The target is 2-hydroxychromene-2-carboxylate isomerase from Alphaproteobacteria.

Target sequence: MTKEVDYYYSHISPWSYLGAERFYKIAAASNAKINFKPVNLGVIFPQSGGLPLGKRAPQRLAYRMVELKRWAAHLGINLNFEPKYFPADDTTANLMAVSAGLNGYDVGPLSLVIMQKCWVEEKDVSEEAVLVEAANQCGFDGFALLEAARDDNANAGFKANTEEASKNGVFGAPTYIYKDEVFWGQDRLDFLECALDD

Starting nanobody, numbered sequentially along its chain: EVQLVESGGGLVQTGDSLRLSCAASGSISPVATMAWFRQAPGKQRELVARVIGLSFTQYADFAKVRFTISRDTAKQTVYLQMSSLRPEDTAVYYCAVLDGDDEYWGQGTQVTVSS

A model of the two together, with the target as the first chain:
Amino acid sequence: MTKEVDYYYSHISPWSYLGAERFYKIAAASNAKINFKPVNLGVIFPQSGGLPLGKRAPQRLAYRMVELKRWAAHLGINLNFEPKYFPADDTTANLMAVSAGLNGYDVGPLSLVIMQKCWVEEKDVSEEAVLVEAANQCGFDGFALLEAARDDNANAGFKANTEEASKNGVFGAPTYIYKDEVFWGQDRLDFLECALDD
Amino acid sequence: EVQLVESGGGLVQTGDSLRLSCAASGSISPVATMAWFRQAPGKQRELVARVIGLSFTQYADFAKVRFTISRDTAKQTVYLQMSSLRPEDTAVYYCAVLDGDDEYWGQGTQVTVSS
């Protein structure tokens, strides 16, 4: 049977970005299929008592920055900790990724490059031109993917991902689910890898 | 101005290995896509392998067992390790960099695999 991991994430989550390449490598090494499921964190956070970034306690904001710097250094990733266009409306990016999956495209590189536009290139991922550029960089037809993102099936899929995440106890991004076991955060990828090796 | 310089090509025997390298002069994004393409006589240019981001790799079907792509971000260099070479691998191998909407190509390096 093919191993499958449900991947609930956001294109502007720095933790989704920091974990993306390692997660793809872990999944490939285990011959696991990744089910890419972008979610609306604006819906997910309030359901579990989560606070938007601007309303969190100063101690938690300070520790988030410590952890971002720690993980970026550990992974050798040149991440900008205060990117110019963050937070950004990632709705179209999420729809584009859903649509890509529905149309048989490899979503992994698309989502990776979109997150790099935000966290490395300091570009505004709410802008359609930036999203077209990201898709073209993956060797896709960026205009065609952008047009497909406007289809009703992309909207339905994005809504379904968010509803499924709520029902499955997802409360943040990234969340990986394998055989009903929840792994929240890129810092849990070692445990996911162990589970996939069983 | 970004310029790509390939090296490592040459004439080898069937079964041999070669390592191609391509260095970019000028500044490119550390997450620019770096790729190898090839063009055999009388054929269309085709993708061999590419690196997206730091280490995410994609391979053409003919390459995924015998070839390995890697990059050194600090040196702005991409490598193609080719093993178990066959006469069918004879081609000019081109380095490419896609940095946003900017597309750069090298001059190519000849690989010839004799029977």
């Amino acid at each position: 049977m093919t191993k499958e991991v449900d991947y609930y994430y956001s294109h502007i989550s720095p933790w989704s970005y920091l974990g993306a390449e390692r997660f793809y490598k872990i999944a490939a090494a285990s011959n696991a299929k990744i089910n890419f499921k972008p979610v609306n964190l604006g819906v997910i956070f309030p359901q579990s008592g989560g606070l938007p970034l601007g309303k969190r306690a100063p101690q938690r904001l300070a520790y988030r920055m410590v952890e971002l710097k720690r993980w970026a250094a550990h992974l050798g990733i040149n991440l900008n900790f205060e990117p110019k266009y963050f937070p950004a409306d990632d709705t179209t990016a999420n729809l584009m990724a859903v649509s890509a999956g529905l149309n048989g495209y490899d979503v992994g590189p698309l989502s990776l490059v979109i997150m790099q536009k935000c966290w490395v290139e300091e570009k505004d991922v709410s802008e359609e031109a930036v999203l077209v550029e990201a898709a073209n960089q993956c060797g896709f037809d960026g205009f065609a993917l952008l047009e497909a993102a406007r289809d009703d099936n992309a909207n339905a899929g994005f809504k379904a991902n968010t509803e499924e995440a709520s029902k499955n106890g997802v409360f943040g991004a990234p969340t990986y689910i394998y055989k009903d076991e929840v792994f929240w955060g890129q810092d849990r990828l070692d445990f996911l890898e162990c589970a996939l090796d069983d | 101005e970004v310029q790509l310089v390939e090296s490592g090509g040459g004439l080898v025997q069937t079964g041999d290995s070669l390592r191609l390298s391509c260095a970019a002069s000028g500044s490119i994004s550390p997450v620019a896509t770096m790729a190898w393409f090839r063009q055999a006589p009388g054929k269309q240019r085709e993708l061999v392998a590419r690196v997206i981001g730091l280490s995410f790799t994609q391979y053409a079907d003919f390459a995924k067992v015998r070839f390995t792509i890697s990059r050194d971000t600090a040196k702005q260099t991409v490598y193609l390790q080719m093993s178990s070479l066959r006469p069918e691998d004879t081609a000019v191998y081109y380095c490419a960099v896609l940095d946003g909407d900017d597309e750069y190509w090298g001059q190519g390096t000849q690989v010839t695999v004799s029977s």

All structures and outcomes here are computed predictions, and none has been measured.

What happens if the binder takes I52S, L54M and G100S together? In its CDR2 loop, Leu54 rests on the target's Ile77 and makes a backbone hydrogen bond to Glu21, while Ile52 and CDR3's Gly100 only graze the target. Computed binding goes down sharply, leaving no reliable pose to explain why.

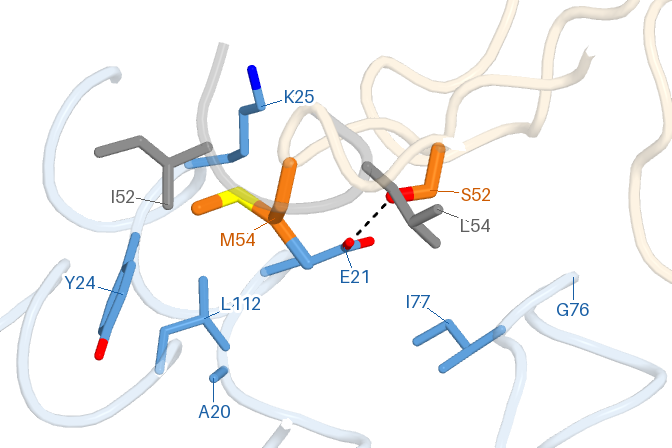
L54M and I52S near target Glu21, Ile77 and Leu112, with old side chains gray, new ones orange and target residues blue. In every panel, a dashed line is a polar contact in that particular model; the text counts only contacts that most of the models share.

How does the starting design respond to the bulkier A32L and Q58W? Ala32 brushes the target's Gln137, and Gln58 its Asp106 and Pro109. The variant ranks far lower. It cannot be placed with confidence, so crowding is only a guess.

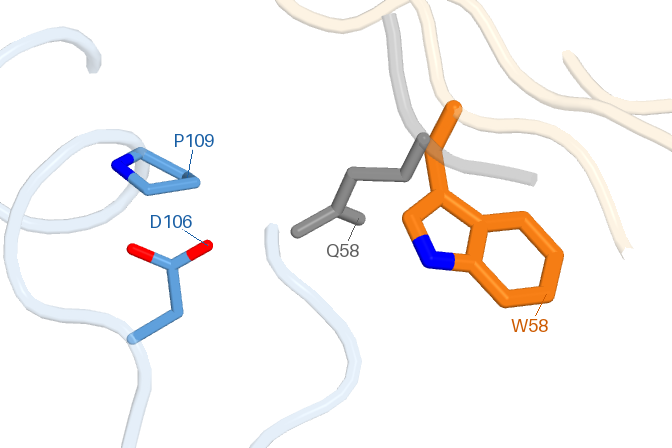
Q58W beside target Asp106 and Pro109.

What about shifting the charge with L54K and D101T? Leu54 lies against target Ile77, and Asp101 sits against the similarly negative target Glu133, making a backbone hydrogen bond to it. The modelled interaction gets weaker. Lys54 bonds to the backbone of target Leu75 but gives up Ile77, while Thr101 sheds both the repulsion and the hydrogen bond. The lost contacts may outweigh the gains.

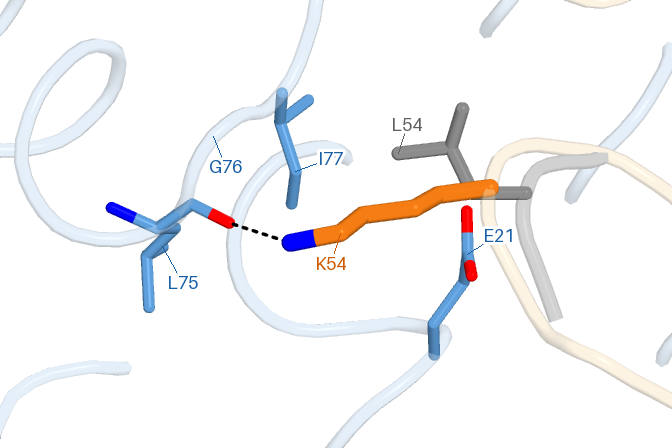
L54K among target Glu21, Leu75 and Ile77.

Do the small polar swaps S29D, G53S and S55T make a difference? Ser29 skims target Glu121, Gly53 lies close to target Glu21, Leu112 and Gln116, and Ser55 hydrogen bonds to Glu21 through both backbone and side chain. The set is expected to hurt badly. No dependable pose emerges, though CDR2 may lack room for the extra atoms.

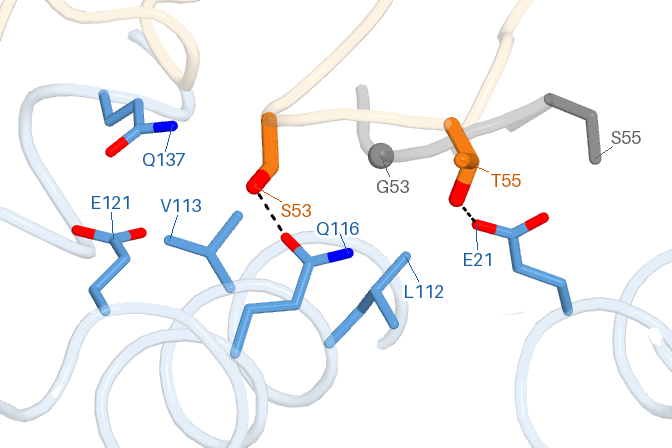
G53S and S55T with target Glu21, Leu112 and Gln116.

Where do S29E and D101H lead? Ser29 has only a glancing contact with target Glu121, whereas Asp101 presses on target Glu133. Computed binding stays about level, and the starting design remains the running best. Glu29 finds no lasting partner, and His101 meets Glu133 without a negative charge. The binder's Gln58 gains a hydrogen bond to Asp106 as its Phe56 loses one to Glu21, so the changes may cancel.

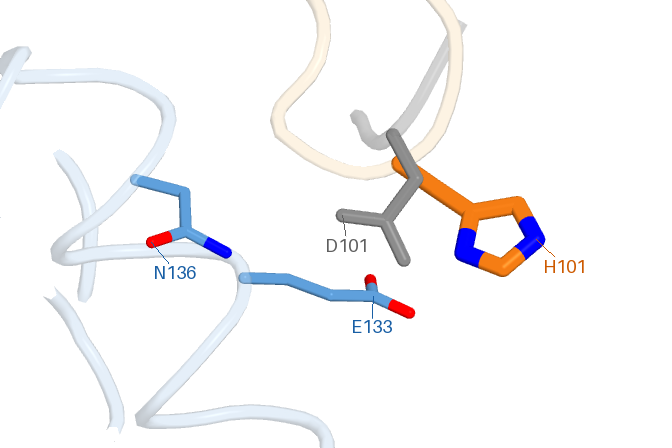
D101H next to target Glu133 and Asn136.

What follows from I52L, F56R and G100H? Phe56 lays its ring against target Tyr24 and Pro109, while Ile52 and Gly100 make only faint contact. This round ranks far lower, with no trustworthy pose. Arginine may be a poor substitute for a ring on that nonpolar patch, but the swaps cannot be separated.

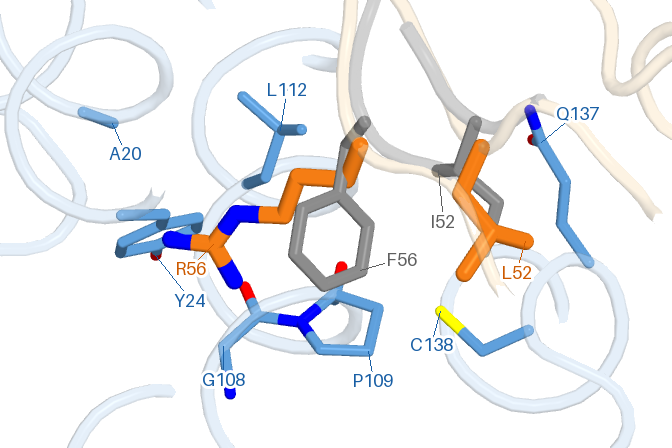
F56R and I52L, overlaid on the earlier pose, near target Tyr24, Pro109 and Leu112.

And if the swaps are I52V, G53E and D101Q? Ile52 and Gly53 both sit lightly against target Glu21 and Leu112, and Asp101 adjoins target Glu133. The modelled interaction gets much weaker. The pose is uncertain, although a new negative charge near Glu21 is a plausible cause.

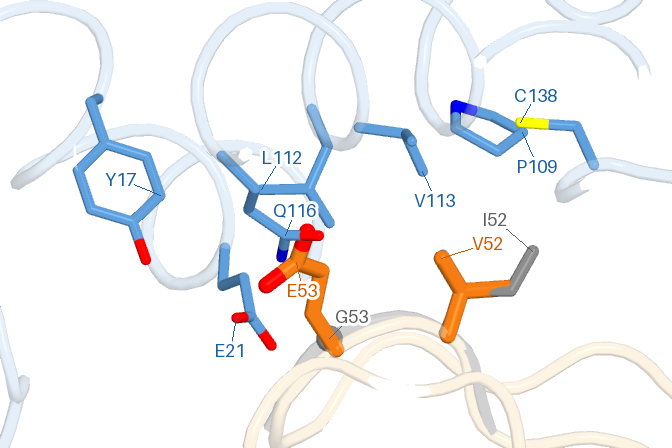
I52V and G53E, overlaid on the earlier pose, by target Glu21, Leu112 and Gln116.

How do V31P, S55D and D101N fare? Val31, in CDR1, nestles against target Gln116 and Val120 and makes a backbone hydrogen bond to Gln137. Ser55 holds target Glu21, and Asp101 touches Glu133. Computed binding goes down. Pro31, which has no backbone NH to donate, trades valine's contacts for one with target Glu121. Asp55 loses both bonds to Glu21, probably through repulsion, and Asn101 has no stable contact.

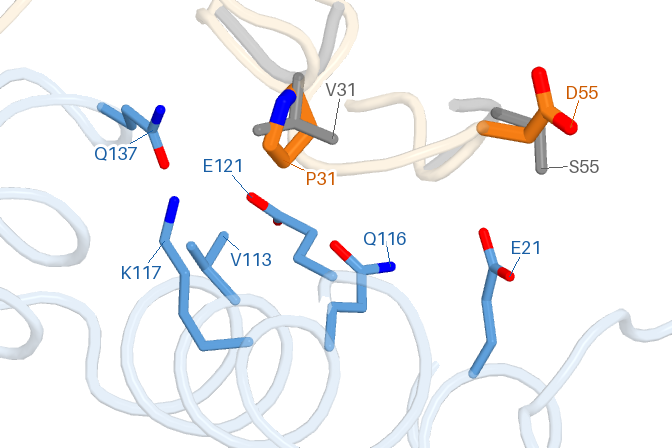
V31P and S55D near target Glu21, Gln116 and Glu121, with the old binder overlaid on the new pose.

What does D101N do alongside P30L? Pro30 just reaches target Asn78 and Val120, and Asp101 still faces the acidic Glu133. The pair ranks higher and becomes the running best. Leu30 settles against Asn78, while the neutral Asn101 stays on Glu133 and hydrogen bonds to target Asn136. The binder's Val31, Ile52 and Phe56 also gain packing. Removing the charge at 101 did not bring a gain in earlier combinations, so these new contacts probably matter.

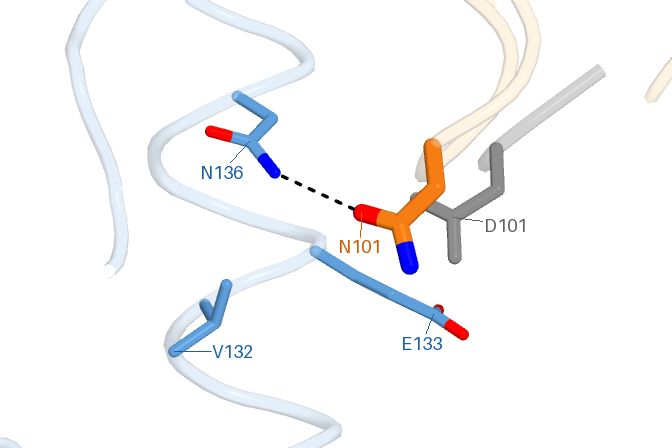
D101N with target Val132, Glu133 and Asn136.

With Leu30 and Asn101 carried forward, what comes of G53T, S55T and F56L? Gly53 grazes target Glu21 and Gln116, Ser55 now bonds to target Lys25 as well as Glu21, and Phe56 spans target Glu21, Tyr24, Pro109 and Leu112. Computed binding drops steeply. Without a reliable pose, added branching and the missing ring both remain suspects.

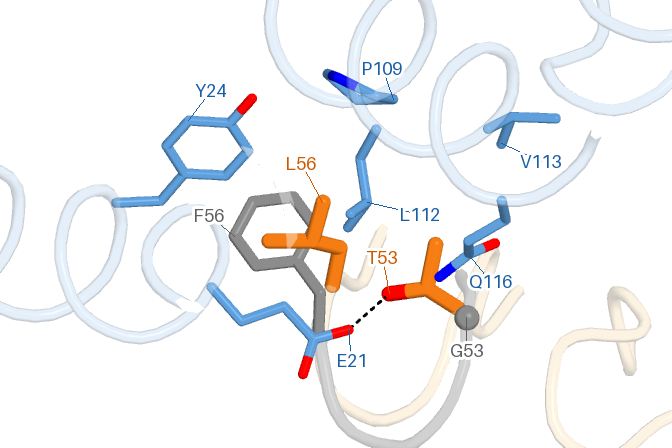
F56L and G53T among target Glu21, Tyr24, Pro109 and Gln116.

Would G53P and F56Y help or hurt? Gly53 lies near target Gln116, and Phe56 covers the patch around target Tyr24. Together the swaps are expected to hurt greatly, and the binder finds no convincing placement. Glycine allows backbone shapes that proline forbids, so the loop may be distorted.

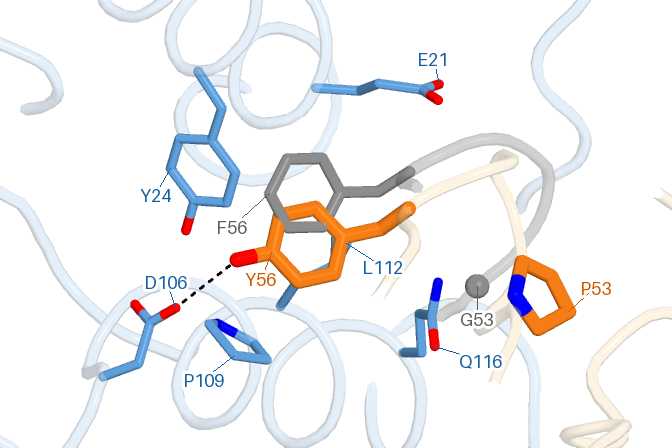
F56Y and G53P near target Glu21, Tyr24 and Gln116.

What if F56Y comes with T57A instead? Phe56 occupies that same patch, while Thr57 has no consistent contact with the target. The modelled interaction gets stronger, and both swaps join the running best. Tyr56 packs against target Glu21, Tyr24 and Leu112 but loses the Pro109 packing and the backbone bond to Glu21, and Ala57 finds no partner. These contacts do not explain the gain. The result does suggest that G53P was the trouble in the previous round.

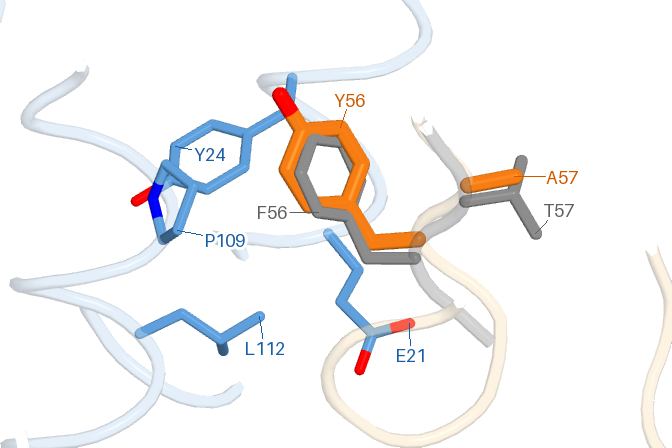
F56Y and T57A with target Glu21, Tyr24, Pro109 and Leu112.

How does this design take R50Q, S55M and G100S? Arg50 hydrogen bonds to the backbone of target Cys138, Ser55 to target Glu21 and Lys25, and Gly100's backbone to target Gln137. The variant ranks far lower. Ser100 adds contacts with target Lys117, Glu133 and Gln137, but Gln50 lets go of the target and Met55 keeps only its backbone bond. The lost side-chain bonds in CDR2 seem to count for more.

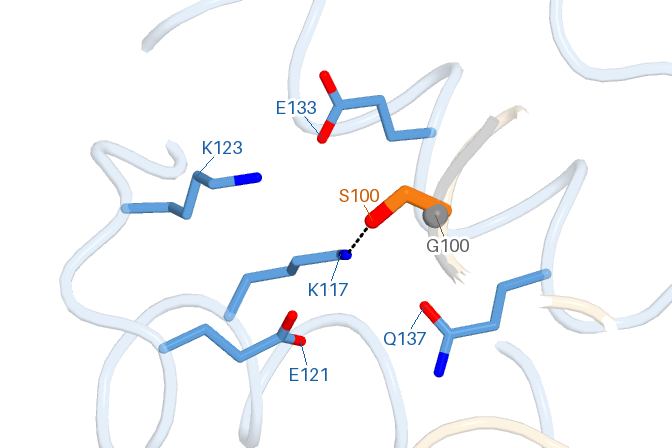
G100S beside target Lys117, Glu133 and Gln137.

What is the effect of replacing three leucines through L30R, L54W and L98F? On the target, Leu30 leans on Asn78, Leu54 on Ile77 and Leu98 on Gln137. Computed binding goes up, and all three swaps are kept. Trp54 retains Ile77 and the backbone bond to Glu21, spreads over target Glu21, Asn78 and Val120, and hydrogen bonds to Tyr17. Arg30 hardly reaches Asn78, and Phe98 stays on Gln137. Tryptophan's broad ring, with its NH donor, is the likeliest contributor, though no variant tests it alone.

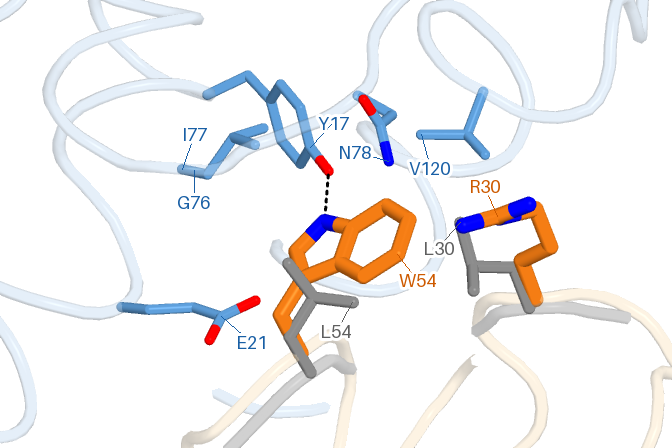
L54W and L30R among target Tyr17, Glu21, Ile77, Asn78 and Val120.

What do S29T and S55R bring? Ser29 brushes target Glu121, and Ser55 links target Glu21 and Lys25. The modelled interaction gets far weaker. Thr29 behaves much as serine did. Arg55 forms a salt bridge with Glu21 and bonds to the backbone of target Leu75, but serine's hydrogen bonds vanish, as do Trp54's bond to Tyr17 and Ile52's packing against target Leu112. The long side chain probably shifts the loop, costing more than the salt bridge returns.

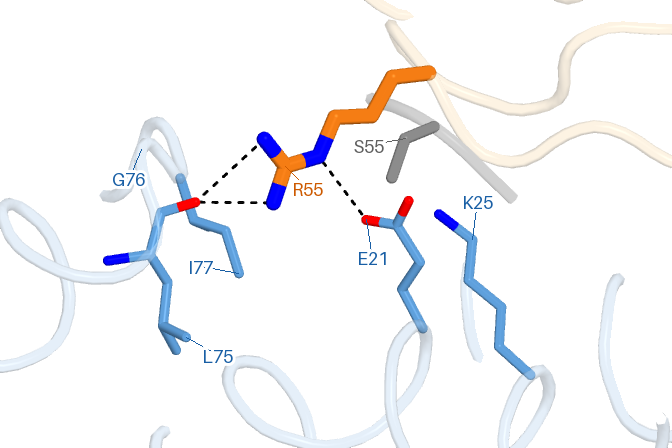
S55R near target Glu21, Lys25 and Leu75.

The overall best design ranks far higher than the start and has a confidently predicted interface. Its net swaps are P30R, L54W, F56Y, T57A, L98F and D101N.

Final sequence: EVQLVESGGGLVQTGDSLRLSCAASGSISRVATMAWFRQAPGKQRELVARVIGWSYAQYADFAKVRFTISRDTAKQTVYLQMSSLRPEDTAVYYCAVFDGNDEYWGQGTQVTVSS

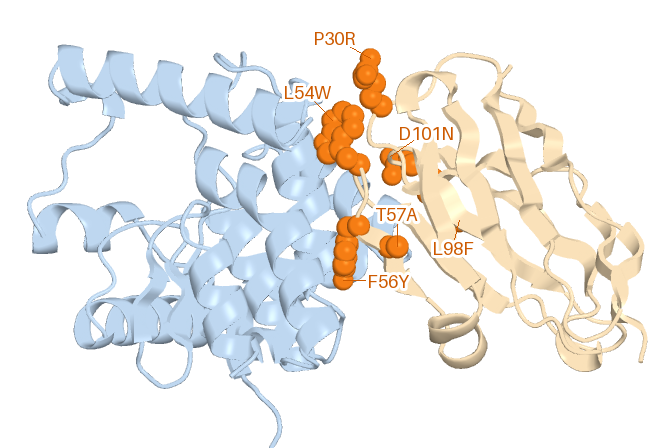
The whole final complex, with the target pale blue, the binder pale orange and side chains that differ from the start as orange spheres.

The predictions favor a binder whose CDR2 fits closely around the target's Glu21. That means a broad aromatic hydrogen-bond donor at 54, reaching target Tyr17, Ile77 and Val120, a small serine at 55 for Glu21 and Lys25, and an aromatic ring at 56 against Tyr24 and Leu112. In support, the binder's nonpolar Ile52 covers Pro109 and Leu112, while its Arg50 and Gln58 bond to Cys138 and Asp106 respectively.

Outside CDR2, they favor valine at 31 against target Gln116, Val120 and Glu121, the binder's Thr33, Phe98 and Gly100 gathered around Gln137, and a neutral amide at 101 that can sit by target Glu133 and bond to Asn136.

They argue against replacing the binder's Ile52, Gly53, Ser55 or Gly100, or removing the ring at 56. Every variant that does so ranks lower, though always in company with other swaps. A new contact, even a salt bridge, is not expected to help if it comes at the cost of the hydrogen bonds around the target's Glu21.